Interviewer: The target is a bacterial GCN5-related N-acetyltransferase.

Target sequence: MIITTAQTVDQKLIEAMQCLIPQLTELGEPISFDSLSSLVNDQESELILAINEENKIVGSLALVVFTIPTGKKAFIEDVIVDHSARGLGIGEKLIQKAIDLSKEKQVRRIELSSRPIRIPANKLYQKMGFKVRDTNFYRLEL

Starting minibinder: QTLAERLAAMSDEEFREEMLDDLEQGDGFDAVQYDYSEEELTPAERTYVRRARAFDDAYWAARQ

Predicted starting complex, target first:
Amino acid sequence: MIITTAQTVDQKLIEAMQCLIPQLTELGEPISFDSLSSLVNDQESELILAINEENKIVGSLALVVFTIPTGKKAFIEDVIVDHSARGLGIGEKLIQKAIDLSKEKQVRRIELSSRPIRIPANKLYQKMGFKVRDTNFYRLEL
Amino acid sequence: QTLAERLAAMSDEEFREEMLDDLEQGDGFDAVQYDYSEEELTPAERTYVRRARAFDDAYWAARQ
């Protein structure tokens, strides 16, 4: 298993994301090629990929990096592991790579969200050093 | 009673409803849910994980 970053939006990546994104949610948004291109071509943000021994992309993670007046921050979004590859530590490796890259980019803090019901995931995040924040996370549908 | 204990004690019907709501509210399956070491979980947490994994496998199989 190799954990790397996408450098270009080629046909292999497009086909892999077309298979992975529907696994994120059955009712979620269809793939946006423009959004994929924007992420991959962004100077700071990364699309992190898990590639198996058969050279197949079996997982991805979006590391969204942005700069505000108080510094550089990152969000971990859209962490996907192919159904057939779940429970093998791939998700953890993707998140660890996101942490390592964030350190290299001098990101001050990384954030993610996770539902309370996802007990082992929340334990894993805390074991990796994430802390539960005492704050509300609001969503406005547009 | 902890969240894990409550989830572990639910009927199969109640548990299925909770898992369907979790998929909807959480934007799909959790990529790291099954990466955590089971030996570091309480018995109730292990019961929840076993039930959640069975639901996830069945949900995916129905979509093939």
């Amino acid at each position: 298993m190799i954990i790397t970053t996408a450098q270009t939006v080629d046909q292999k990546l497009i086909e892999a994301m077309q298979c992975l994104i529907p696994q994120l949610t059955e009712l979620g948004e269809p793939i946006s090629f423009d959004s994929l291109s924007s992420l991959v071509n962004d100077q700071e943000s990364e699309l992190i990929l898990a590639i198996n021994e058969e050279n197949k992309i079996v997982g991805s993670l979006a590391l969204v990096v942005f700069t505000i007046p108080t510094g550089k921050k990152a969000f971990i979004e859209d962490v996907i592991v192919d159904h057939s590859a779940r429970g093998l530590g791939i998700g953890e490796k993707l998140i660890q790579k996101a942490i390592d890259l964030s350190k290299e980019k001098q990101v001050r803090r990384i954030e993610l969200s996770s539902r309370p019901i996802r007990i082992p995931a929340n334990k894993l995040y805390q074991k990796m050093g994430f802390k539960v924040r005492d704050t509300n996370f609001y969503r406005l549908e547009l | 009673q902890t969240l894990a204990e409550r989830l572990a004690a639910m009927s199969d019907e109640e548990f299925r409803e909770e898992m369907l709501d979790d998929l909807e509210q959480g934007d799909g399956f959790d990529a790291v849910q099954y990466d955590y070491s089971e030996e570091e979980l309480t018995p109730a947490e292990r019961t929840y994980v076993r039930r959640a994994r069975a639901f996830d496998d069945a949900y995916w199989a129905a979509r093939q």

Designer: All structures and changes in binding here are predicted, not measured.

Interviewer: Does L3F improve binding to the target?

Designer: No, predicted binding is worse. In the binder's first helix, Leu3 rests on target Ile119, whereas the bulkier phenylalanine lies against target Pro116 and Ile117. Binder Asp22 also loses its backbone hydrogen bond with target Arg118. The ring may fit this hydrophobic patch less well.

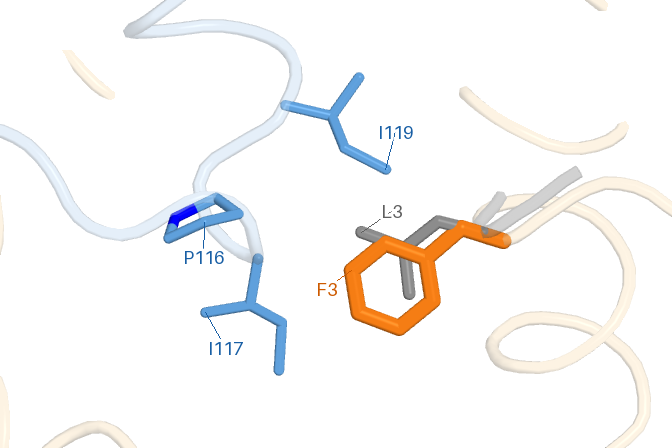
L3F near target Pro116, Ile117 and Ile119, with the old side chain gray, the new one orange and target residues blue. These views use one predicted model apiece and draw its polar contacts as dashes; a bond that most other predictions lack is treated as absent in the text.

Interviewer: Where does V32F stand relative to the starting design?

Designer: Far behind, in the predictions. Val32, in the binder's long loop, nestles among target Gly91, Ala121, Leu124 and Tyr125. Phenylalanine finds no lasting contact, and binder Asp30 loses its salt bridge to target Arg118. The ring is probably too large for the pocket.

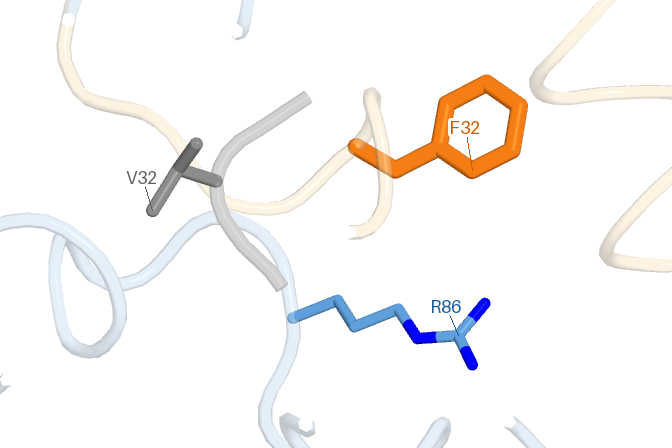
V32F with target Arg86, the old binder overlaid on the new pose.

Interviewer: How does G26E affect the binder?

Designer: It probably underperforms the starting design. Gly26, in the second helix, only grazes the target, as does glutamate. But binder Asp27 trades its salt bridge with target Arg139 for one with Arg118, and binder Asp22 loses some contact with that arginine. Glycine may permit a backbone shape that positions these acids.

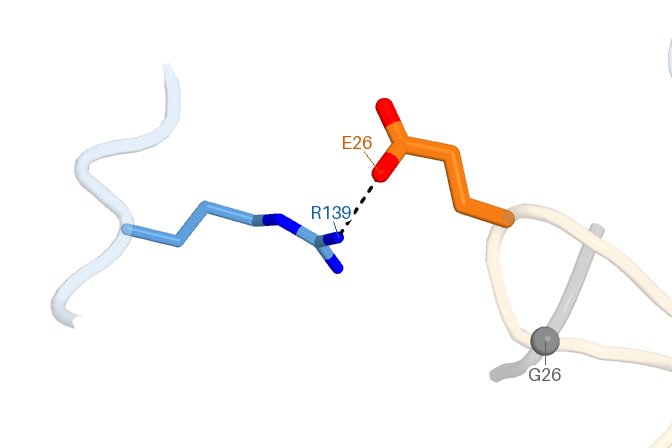
G26E with target Arg139, the old binder overlaid on the new pose.

Interviewer: Do Q33A, R53W and Y59F together improve binding?

Designer: No, predicted binding is much worse. Gln33, in the loop, lies against target Arg118 and Pro120 and hydrogen-bonds to the backbone of Ala121, which alanine's side chain cannot do. In the third helix, position 59 largely loses contact with target Glu26, while position 53 stays peripheral. No single mutation can be blamed.

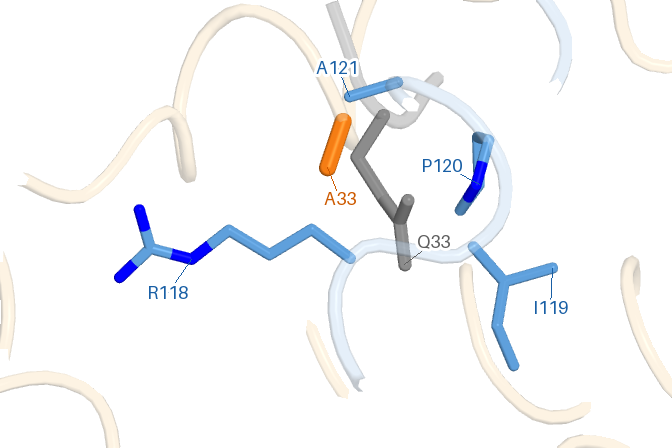
Q33A with target Arg118, Ile119, Pro120 and Ala121.

Interviewer: Where does Y48Q stand against the best design so far?

Designer: It is predicted to fall far behind. From the third helix, Tyr48 covers target Ile117, Ile119 and Pro120 and hydrogen-bonds to the Ile117 backbone. Glutamine hardly reaches them, suggesting that this patch favors a broad ring with a polar tip.

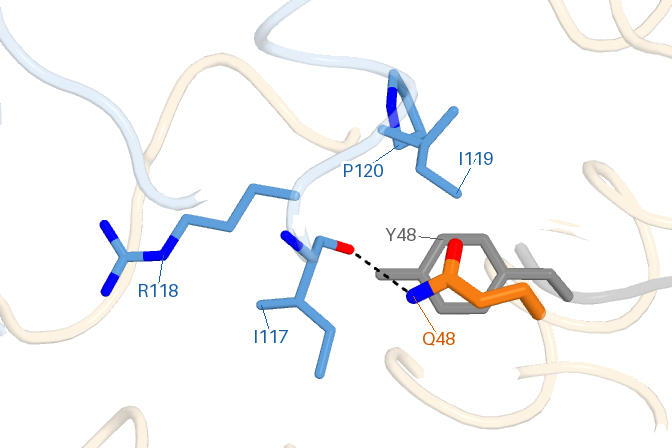
Y48Q with target Ile117, Arg118, Ile119 and Pro120.

Interviewer: What is the effect of W60Y?

Designer: It probably outperforms the starting design, and becomes the best design so far. Either ring, late in the third helix, sits against target Gln23 and His83. The gains lie in the binder's loop: Phe29 bonds backbone to backbone with target Leu24, Asp30 hydrogen-bonds to target Tyr125, and Val32 reaches target Ile95. The smaller ring may let the binder settle differently.

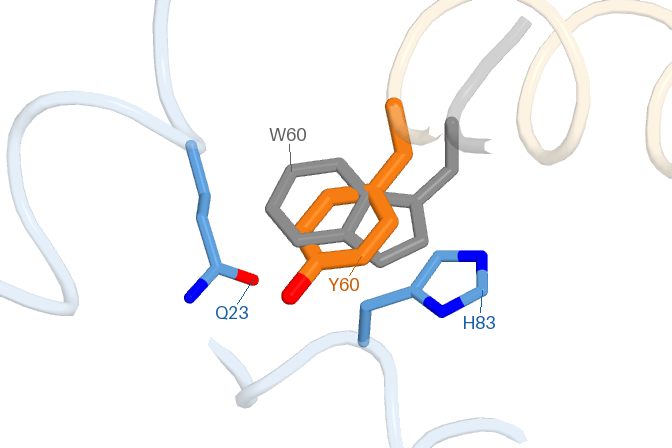
W60Y with target Gln23 and His83.

Interviewer: Does adding L7M improve binding?

Designer: No, it makes predicted binding much worse. Leucine and methionine both touch target Ile117 from the first helix. Binder Val32 slips off target Ile95, but the contacts do not explain so large a drop.

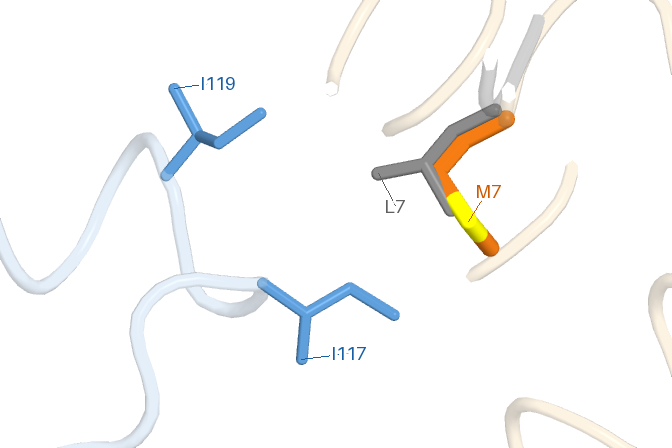
L7M with target Ile117 and Ile119.

Interviewer: Where does the combination of D22F, D27A and F29A stand?

Designer: Far behind the best design so far, as modelled. Asp22, in the second helix, forms salt bridges with target Arg115 and Arg118, and Asp27, in the loop, pairs with target Arg139. Their replacements touch the target but offer no charge, and Ala29 lacks the backbone bond to target Leu24. Lost charge pairing is a plausible cause, though the mutations are not separated.

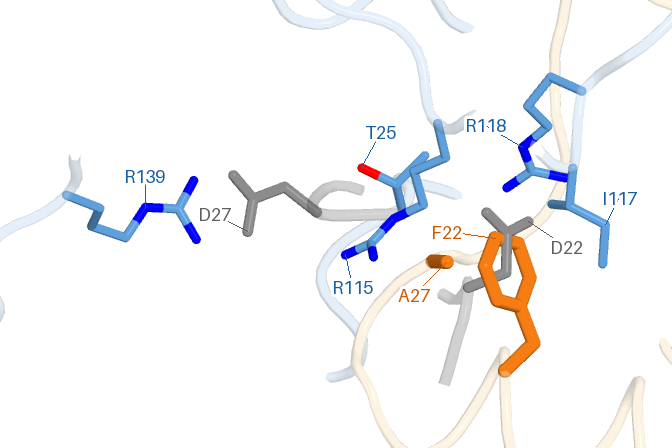
D22F and D27A with target Arg115, Ile117, Arg118 and Arg139.

Interviewer: How does D35K compare with the best design so far?

Designer: It probably binds far less well. Asp35, in the loop, hydrogen-bonds to the backbone of target Gly89, Gly91 and Glu92, around the start of a helix. Exposed backbone NH groups at such sites suit a negative charge. Lysine merely leans on target Gly87 and Gly89, which likely explains the loss.

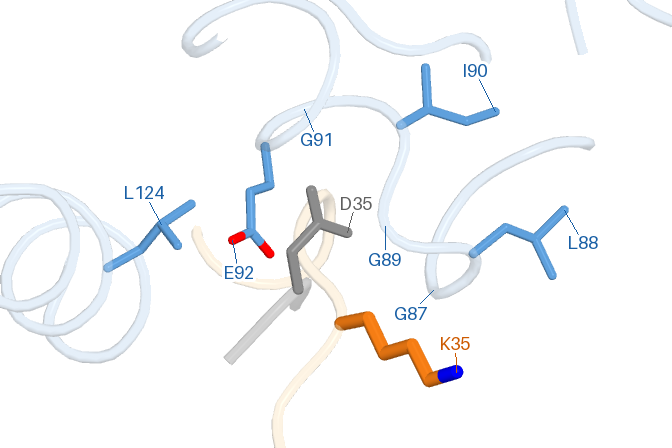
D35K with target Gly87, Gly89, Gly91 and Glu92.

Interviewer: Do A4K, V32G and Q33A improve binding?

Designer: No, the prediction is much worse, and the binder cannot be placed reliably. Ala4, in the first helix, scarcely meets the target, while Val32 fills the hydrophobic pocket and Gln33 bonds to target Ala121. Trimming those loop side chains may remove an anchor, but their individual roles remain uncertain.

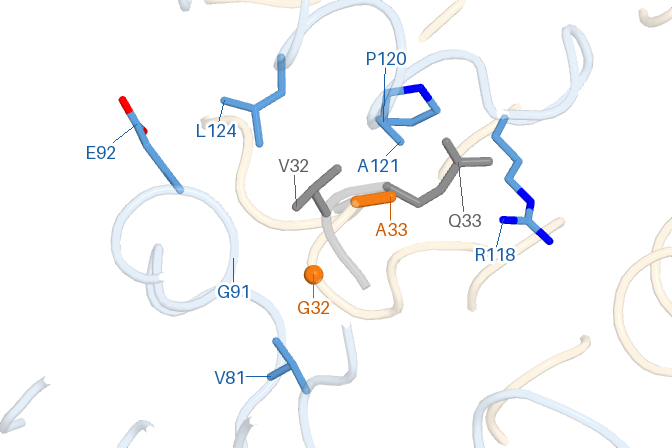
V32G and Q33A with target Gly91, Arg118, Pro120, Ala121 and Leu124.

Interviewer: Where do D22Y, F29A and Y36F leave the design?

Designer: Far behind in predicted binding. Tyr22 lies against target Arg115 and Ile117, but the salt bridges are gone. Ala29 exchanges the backbone bond with target Leu24 for one with Tyr125. Phe36, in the loop, keeps tyrosine's contacts with target Pro120, Lys123 and Leu124. Losing Asp22 is again suspect, but both trials that replace it also include F29A.

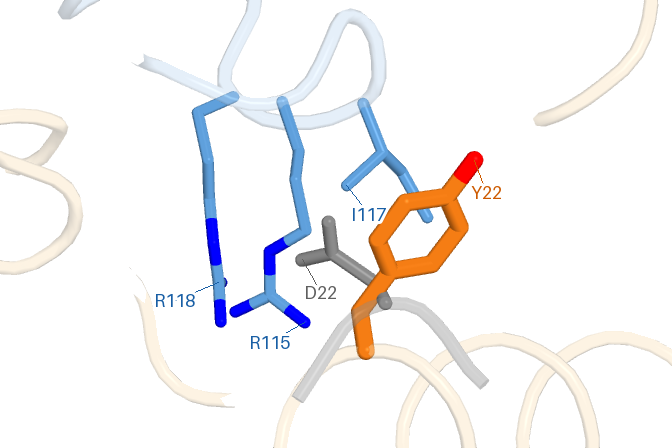
D22Y with target Arg115, Ile117 and Arg118.

Interviewer: What is the effect of S37P, V49Y and Y60W?

Designer: The combination probably outperforms the best design so far, and takes its place. Ser37 has no stable target contact, while proline brushes target Lys127 and may stiffen the loop. Tyr49, in the third helix, meets target Pro120 as valine does, and binder Leu41 now joins it. Trp60 keeps the contacts with target Gln23 and His83. Since tyrosine earlier did better there, the gain plausibly involves S37P, V49Y or both.

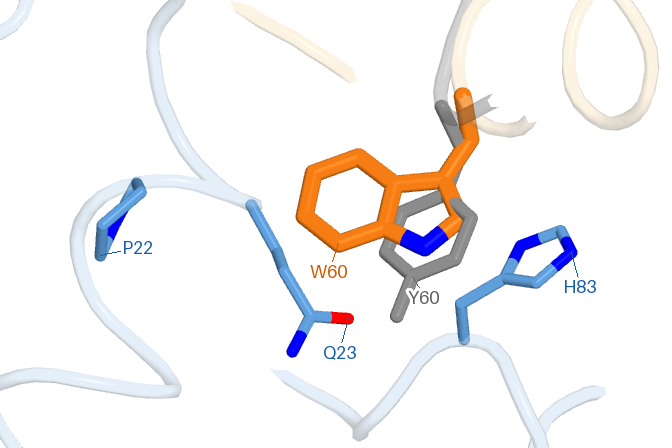
Y60W with target Pro22, Gln23 and His83.

Interviewer: Do D27W, D35S and L41D improve on that?

Designer: No, these loop mutations make predicted binding much worse. Trp27 gains contact with target Leu24, Val79 and Arg118 but gives up the Arg139 salt bridge. Ser35 loses aspartate's hydrogen bonds to the target backbone, and Asp41 leaves target Pro120 to pair with Lys123. The loss at position 35 echoes D35K, though any of the mutations could contribute.

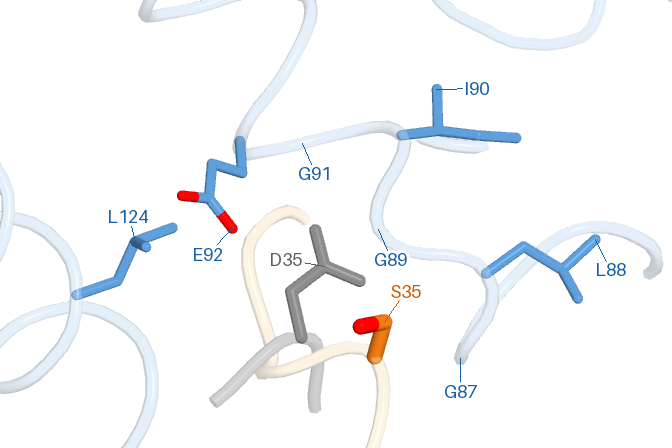
D35S with target Gly87, Leu88, Gly89, Gly91 and Glu92.

Interviewer: Where does the variant with E18D, V32L and E40P stand?

Designer: The predictions put it far behind. In the second helix, the shorter Asp18 no longer reaches target Ile117. In the loop, Pro40 loses the salt bridge to target Lys127. Leu32 adds target Gly91 and Ala121 to valine's current contacts, yet binder Asp30 loses its salt bridge to target Arg118. The fuller pocket evidently does not rescue this combination.

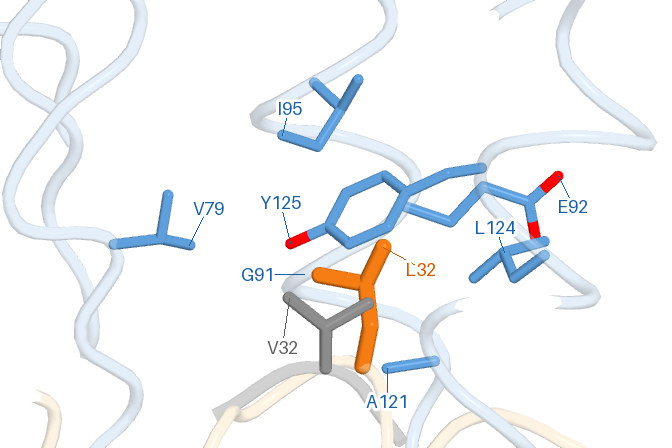
V32L with target Gly91, Ile95, Ala121, Leu124 and Tyr125.

Interviewer: How does R53K affect the binder?

Designer: It probably matches the best design so far, and is not kept. Arg53, in the third helix, now hydrogen-bonds to the backbone of target Arg86, whereas lysine makes no persistent contact. That bond seems to add little.

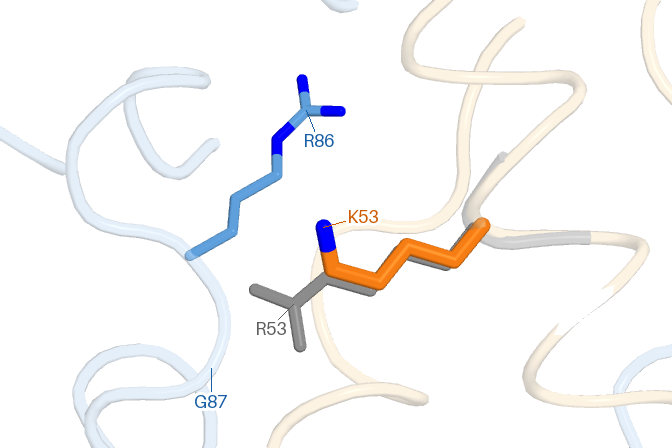
R53K with target Arg86 and Gly87.

Interviewer: Does V32I improve binding?

Designer: No, it is predicted to be roughly neutral, so valine stays. Isoleucine keeps the contacts with target Ile95, Leu124 and Tyr125 and adds Val79, Gly91 and Ala121. The pocket seems to tolerate a slightly larger side chain with valine's branching, without rewarding it.

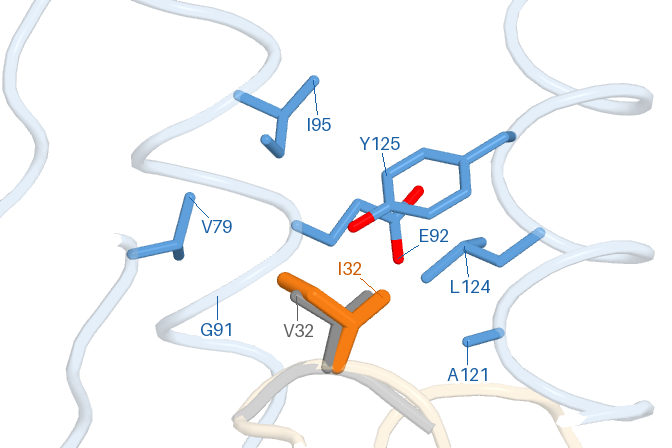
V32I with target Val79, Gly91, Ile95, Ala121, Leu124 and Tyr125.

Interviewer: Which design is best overall?

Designer: The one carrying S37P and V49Y, with position 60 back to tryptophan. It is predicted to bind far better than the start, with a confidently modelled interface.

Final sequence: QTLAERLAAMSDEEFREEMLDDLEQGDGFDAVQYDYPEEELTPAERTYYRRARAFDDAYWAARQ

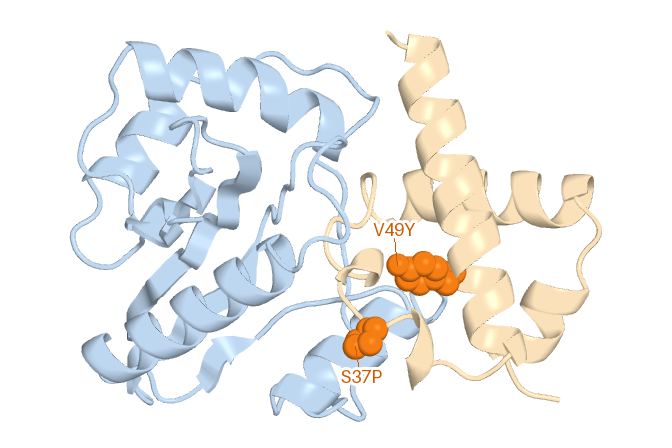
The final complex, with the target pale blue, the binder pale orange and side chains that differ from the start as orange spheres.

Interviewer: What does this target want from a binder?

Designer: The predictions favor aspartate at binder position 35, against the target backbone from Gly87 to Glu92, and valine or isoleucine at 32, in the pocket by target Leu124 and Tyr125. They favor Tyr48 over target Ile117 and Pro120, leucines at 3 and 7, glycine at 26, and an aromatic ring at 60 against target Gln23 and His83.

Pro37 and Tyr49 are favored as a pair. Combined mutations also suggest, less firmly, keeping Gln33 and the acids at 22 and 27 that face the target's arginines. Avoid a bulky ring at 32, a positive charge at 35, and trading salt bridges or backbone hydrogen bonds for extra packing.